Student: The target is phosphoribosyl-ATP pyrophosphatase from Planctomycetota: MPEDDVLNRLMSEIHNKAAQLPEKSYTTHLIRGGVEKMGAKILEEAAEVVDAAEKSTASDNDHLVYEACDVLYHLWVLLGSRGVTVDDLRRELQRREGTSGLEEKASRKAPDAT

The starting minibinder is: SEWVEFEIEYIRRRLEYLFERRRSLYERRRRLLAALAAGEGREENERRLAEVDALLEHVDVYIEKYSRKLAAYEALQ

Predicted complex (target, then binder):
């Protein structure tokens, strides 16, 4: 069930914090900083994901996973503060899967002609 | 101020992760050196040792980065 996965639980927690703005919460601190502060965190962490990926090995992705989760957390805060849901993200990704499938079928016909 | 305290806490949590990762990498390095001394899997374990050393260099860069950020925020207190 979607509500049982950790990404949904994280978004639900953020929606609650955006509504309640508890004083002793890092999430509240980020939300009150606005899109500029939240965006700066996202961009900084995204750069660290790229750097970690360049340094990762086939047998050790621990740092890459840590950084990727930090990006996901900060992205979820920004999205959740605007009322975005995981279902919104799923619908958009599902839309892209349909488009990709149609392009793939068209590509098979075109390459066969060349 | 309160925002500075939140940033300090965030940076400290990152440093905790980085220090633990460095400790874990040093443990892995010690095990690889022991295996090499015992003549076990020389080519593969030499490759893994080189990888661990590169990972240690990388984690040390981030420890330095976040230690400097921490000091800068603490100076604002």
């Amino acid at each position: 069930m979607p509500e049982d996965d950790v990404l949904n639980r994280l978004m639900s927690e953020i929606h609650n914090k955006a509504a309640q703005l508890p004083e002793k919460s890092y999430t509240t601190h980020l939300i009150r900083g606005g899109v500029e502060k939240m965006g700066a965190k996202i961009l900084e962490e995204a750069a660290e994901v790229v750097d970690a990926a360049e340094k990762s090995t086939a047998s050790d992705n621990d740092h890459l996973v840590y950084e990727a989760c930090d990006v996901l957390y900060h992205l979820w805060v920004l999205l959740g503060s605007r009322g975005v849901t995981v279902d919104d993200l799923r619908r958009e990704l599902q839309r892209r899967e349909g488009t990709s499938g149609l392009e793939e079928k068209a590509s098979r016909k075109a390459p066969d002609a060349t | 101020s309160e925002w500075v305290e939140f940033e300090i806490e965030y940076i400290r949590r990152r440093l905790e992760y980085l220090f633990e990762r460095r400790r874990s990498l040093y443990e892995r390095r010690r095990r690889l050196l022991a295996a090499l001394a015992a003549g076990e899997g020389r080519e593969e374990n030499e490759r893994r040792l080189a990888e661990v050393d590169a990972l240690l260099e990388h984690v040390d860069v981030y420890i330095e980065k976040y230690s400097r950020k921490l000091a800068a925020y603490e100076a604002l207190q």

Tutor: Every structure and binding outcome here is predicted, and none is measured.

Student: Is the design with R21Q and H58R a stronger or weaker binder than our starting baseline?

Tutor: Much weaker, by prediction. In the baseline, binder R21 forms a salt bridge with target D60 and rests against H63. Binder H58 hydrogen-bonds to target D51 and lies against A52, K55 and H63. The variant has no reliable docked position, and the two swaps' effects cannot be separated.

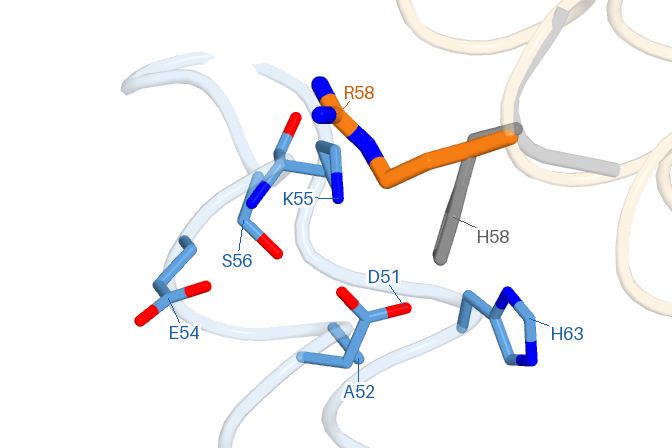
H58R overlaid on the baseline's pose, with the old side chain gray, the new one orange, and target residues including D51, K55 and H63 blue. Each close-up shows one of several predicted models, with close polar atoms joined by dashes; a bond that most other predictions lack is treated as absent in the text.

Student: I'm thinking about Y17L. Is it worth it?

Tutor: Probably not; binding is predicted to fall sharply. Y17, on the binder's first helix, sits against target H63 and Y66 and hydrogen-bonds to the H63 backbone. With leucine, no convincing complex emerges, perhaps because this patch needs a broad aromatic ring.

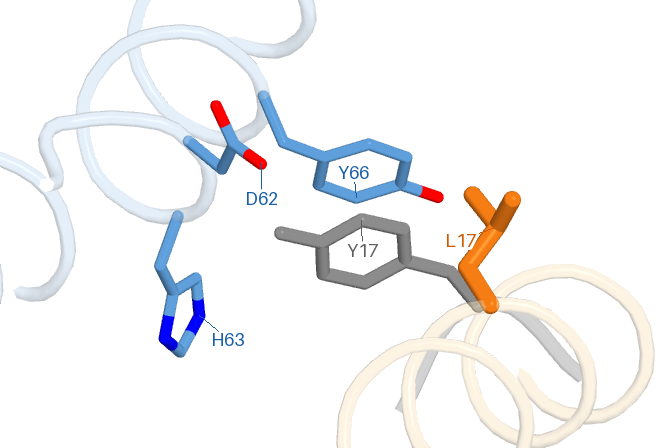
Y17L overlaid on the baseline's pose, beside target D62, H63 and Y66.

Student: In the model, do E7N and R21H together tighten or loosen the complex?

Tutor: They loosen it greatly. Binder E7 normally pairs with target K37 and K41 and hydrogen-bonds to H29, while binder R21 pairs with target D60. Losing either charge could matter, but the variant's placement is too uncertain to tell.

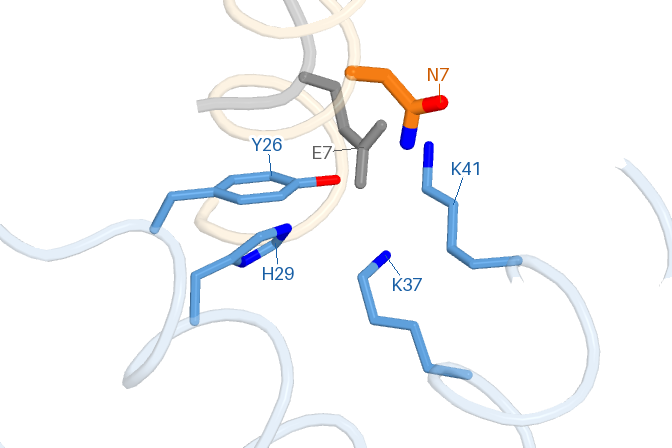
E7N overlaid on the baseline's pose, near target H29, K37 and K41.

Student: Can the E51R design out-bind the baseline?

Tutor: No, it is predicted to fall far short. E51, on the binder's second helix, merely leans on target T57, which hardly explains so large a loss. The arginine's contacts cannot be assigned reliably.

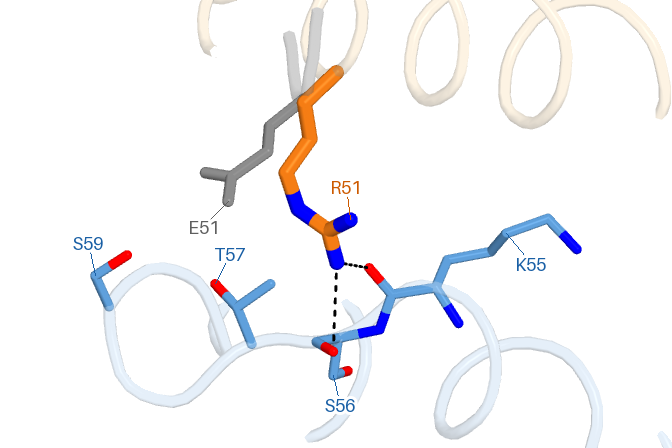
E51R beside target K55, S56, T57 and S59.

Student: Does R28Y leave affinity intact?

Tutor: No, predicted affinity drops steeply. Binder R28 joins R21 in pairing with target D60. Tyrosine cannot supply that positive charge, which may be why the variant finds no clear binding position.

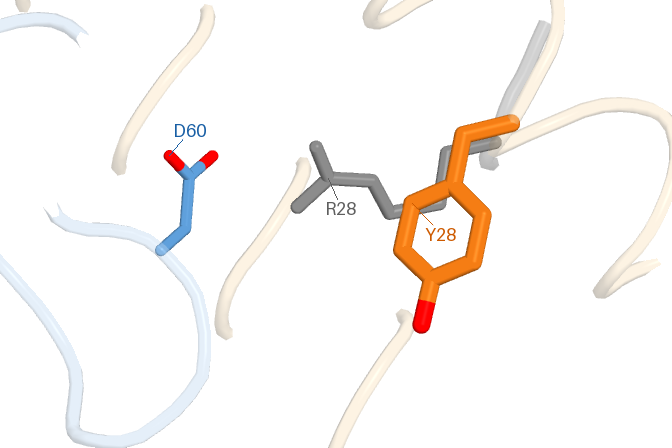
R28Y beside target D60.

Student: Is the E2K design an improvement over the baseline?

Tutor: No, it is predicted to be on par. Either side chain only grazes target E23, probably too lightly for the charge reversal to matter. The baseline stays.

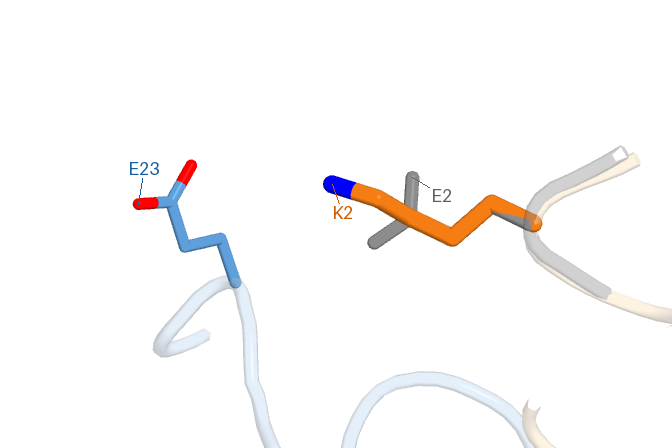
E2K beside target E23.

Student: Is the L18E design a stronger or weaker binder?

Tutor: Weaker, in the model. Binder L18 just brushes target H63. Glutamate hydrogen-bonds to that histidine but brings a negative charge close to target E67, and the repulsion plausibly outweighs the bond. Elsewhere, binder W3 gains contact with target H29, while binder Y10 and Y62 lose packing against target D70 and D51, respectively.

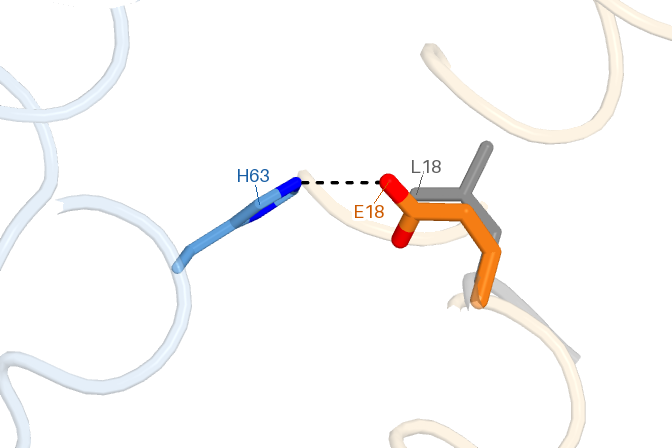
L18E beside target H63.

Student: Would E7Q be worth making?

Tutor: Probably not; a large loss of binding is predicted, with no dependable docking. Glutamine keeps glutamate's size and can still hydrogen-bond, so the likely cost is the missing attraction to target K37 and K41.

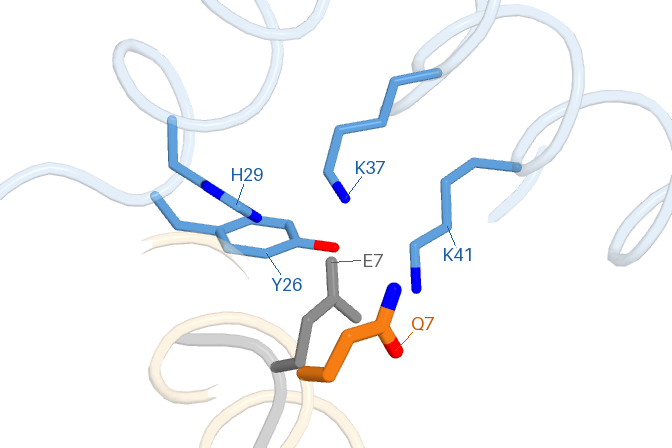
E7Q overlaid on the baseline's pose, near target H29, K37 and K41.

Student: Does F6Y tighten or loosen the complex?

Tutor: Neither; modelled binding is about the same. Binder F6 nestles against target K24, S25, Y26 and H29. Tyrosine adds a hydrogen bond to the K24 backbone but gives up the S25 contact, apparently an even trade. F6 stays.

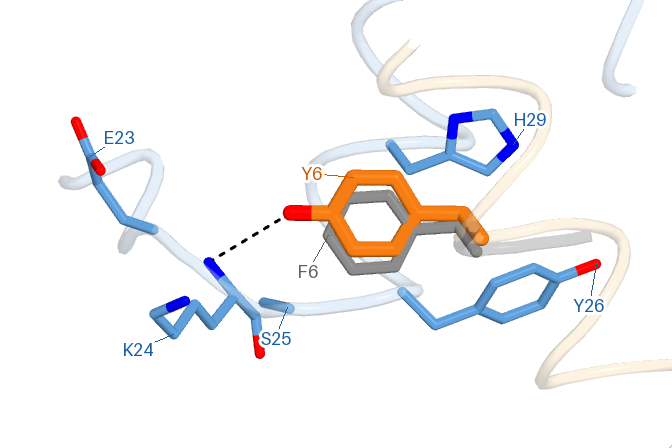
F6Y among target K24, S25, Y26 and H29.

Student: Can the R14K design out-bind the baseline?

Tutor: Yes, the prediction says it can. From the binder's first helix, both side chains form salt bridges with target E45, E48, E67 and D70. Lysine's compact charged tip may suit this acidic cluster, though the contacts alone don't explain the gain. R14K enters the baseline.

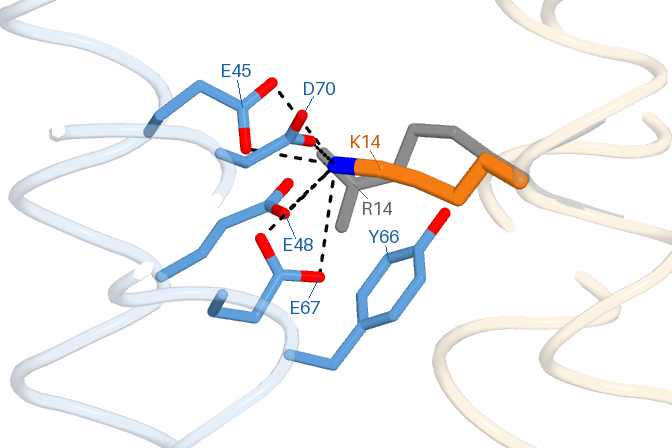
R14K among target E45, E48, E67 and D70.

Student: Does H58F leave affinity intact?

Tutor: Yes, predicted affinity holds. In this baseline, binder H58 hydrogen-bonds to target D51 and H63. Phenylalanine loses those bonds but packs against both residues, along with A52 and K55, suggesting that a ring's fit can suffice. Binder R21 and Y62 lose their packing with target H63. The swap is not kept.

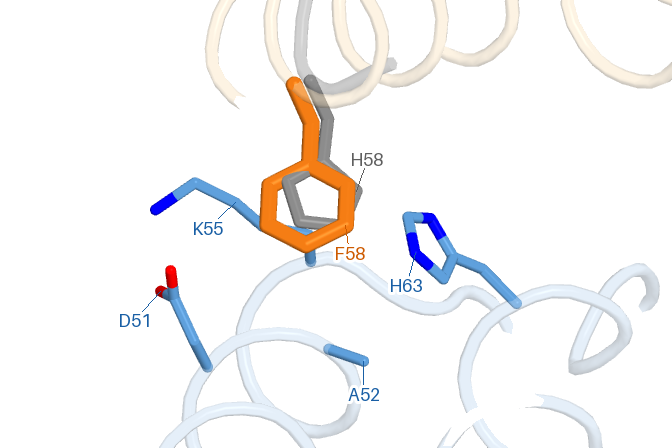
H58F among target D51, A52, K55 and H63.

Student: Is E2K an improvement now that the baseline carries R14K?

Tutor: No, computed binding is again on par. Glutamate and lysine alike scarcely reach target E23, and the binder keeps E2.

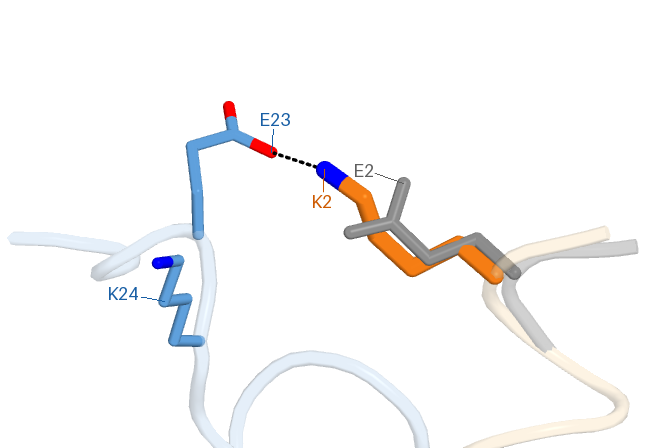
E2K near target E23 and K24.

Student: Is the design with E9Q and Y17W stronger or weaker than the baseline?

Tutor: Stronger, by prediction. Binder position 9 has no lasting target contact before or after. At 17, tryptophan gives up tyrosine's hydrogen bonds to target D62 and the H63 backbone, and spreads across D62, H63 and Y66. Binder R21 also loses a salt bridge to target D62. The larger ring is a plausible cause, but neither swap is tested alone. Both are carried forward.

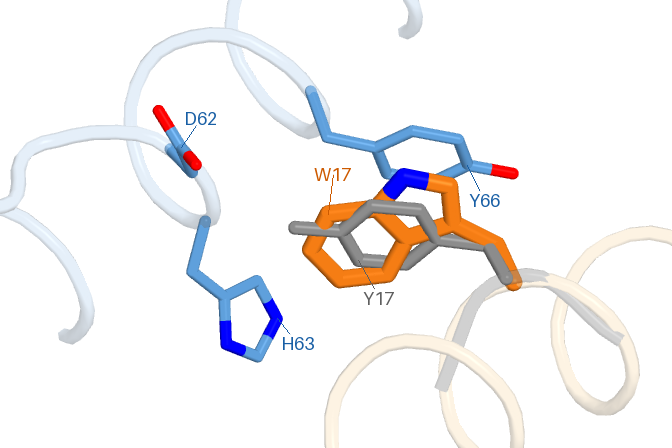
Y17W beside target D62, H63 and Y66.

Student: How about L55H? Is it worth it?

Tutor: Not for binding; little change is expected. Binder L55 rests on target T57 and D60, and histidine keeps the D60 contact while hydrogen-bonding to T57. Binder E51 gains a hydrogen bond to target S59, but binder H58 loses one to target D51, and binder Y62 slips off target H63. These shifts seem to cancel, and L55 stays.

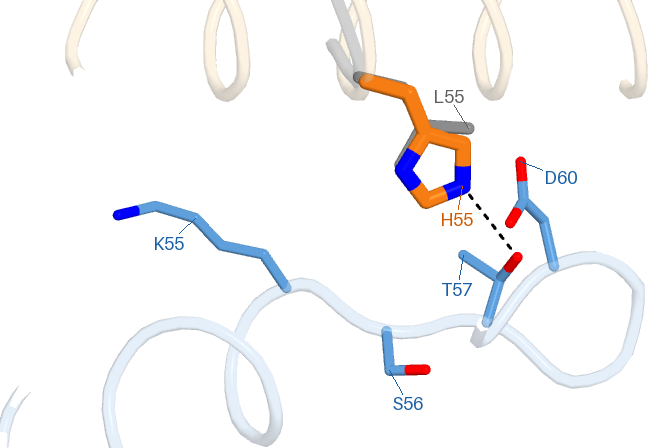
L55H near target T57 and D60.

Student: Does Y62K tighten or loosen the modelled complex?

Tutor: It tightens it, in the model. Y62, on the binder's second helix, lies against target E48, D51 and H63 and hydrogen-bonds to D51. Lysine instead forms salt bridges with E48 and D51, and charge pairing probably suits these acids better. The gain comes even though binder K14 loses its bridge to target E48, and binder Y10 and H58 lose packing with target D70 and A52, respectively. Y62K joins the baseline.

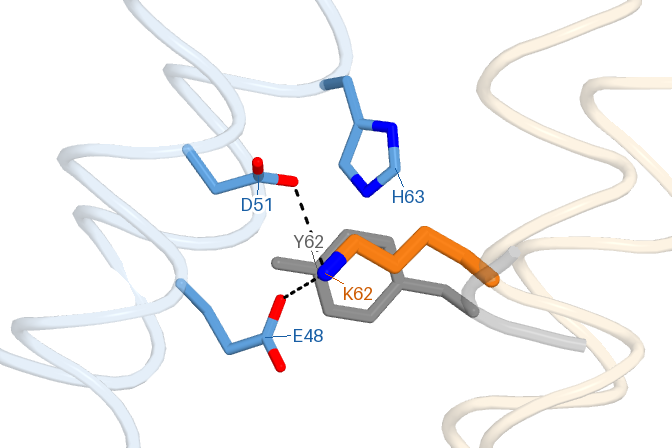
Y62K beside target E48, D51 and H63.

Student: Can the W3D design out-bind the baseline?

Tutor: No, a tie is predicted. Binder W3 leans on target H29, and aspartate keeps that contact while adding a hydrogen bond, so a large ring seems optional here. The baseline keeps W3.

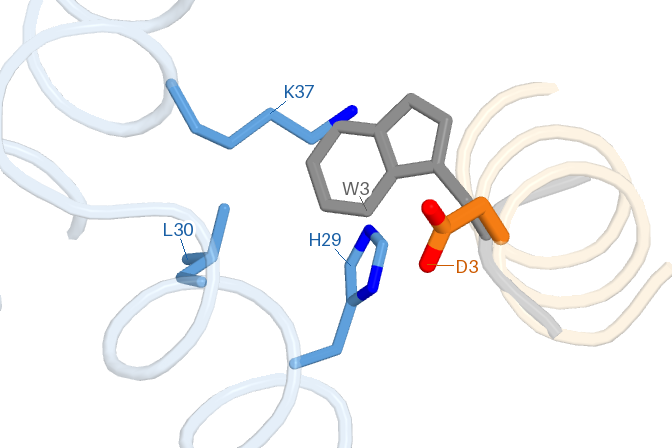
W3D near target H29, L30 and K37.

Student: Which design comes out best overall?

Tutor: The one carrying E9Q, R14K, Y17W and Y62K, predicted to bind far better than the start: SEWVEFEIQYIRRKLEWLFERRRSLYERRRRLLAALAAGEGREENERRLAEVDALLEHVDVKIEKYSRKLAAYEALQ

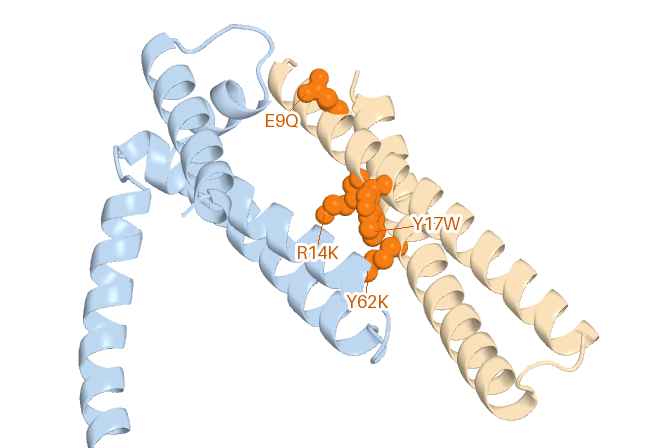
The whole final complex, with the target pale blue, the binder pale orange, and side chains that differ from the start as orange spheres.

Student: So what does this target want from a binder?

Tutor: The predictions favor positive charges facing its acidic surface: lysine at binder position 14 for target E45, E67 and D70, lysine at 62 for target E48 and D51, and arginine at 28 for target D60. Binder R21, K65 and K69 add salt bridges, though none is tested alone. Opposite target K41, the preference reverses, favoring glutamate at binder position 7.

They also favor a large aromatic at binder position 17, against target H63 and Y66. Rings at binder positions 6, 10 and 58 supply further packing, with some latitude at 6 and 58, while the swaps at 2, 3 and 55 make little difference. On the binder, the predictions argue against neutralizing E7 or R28, shrinking 17 to leucine, putting arginine at 51, or placing an acid at 18, close to target E67.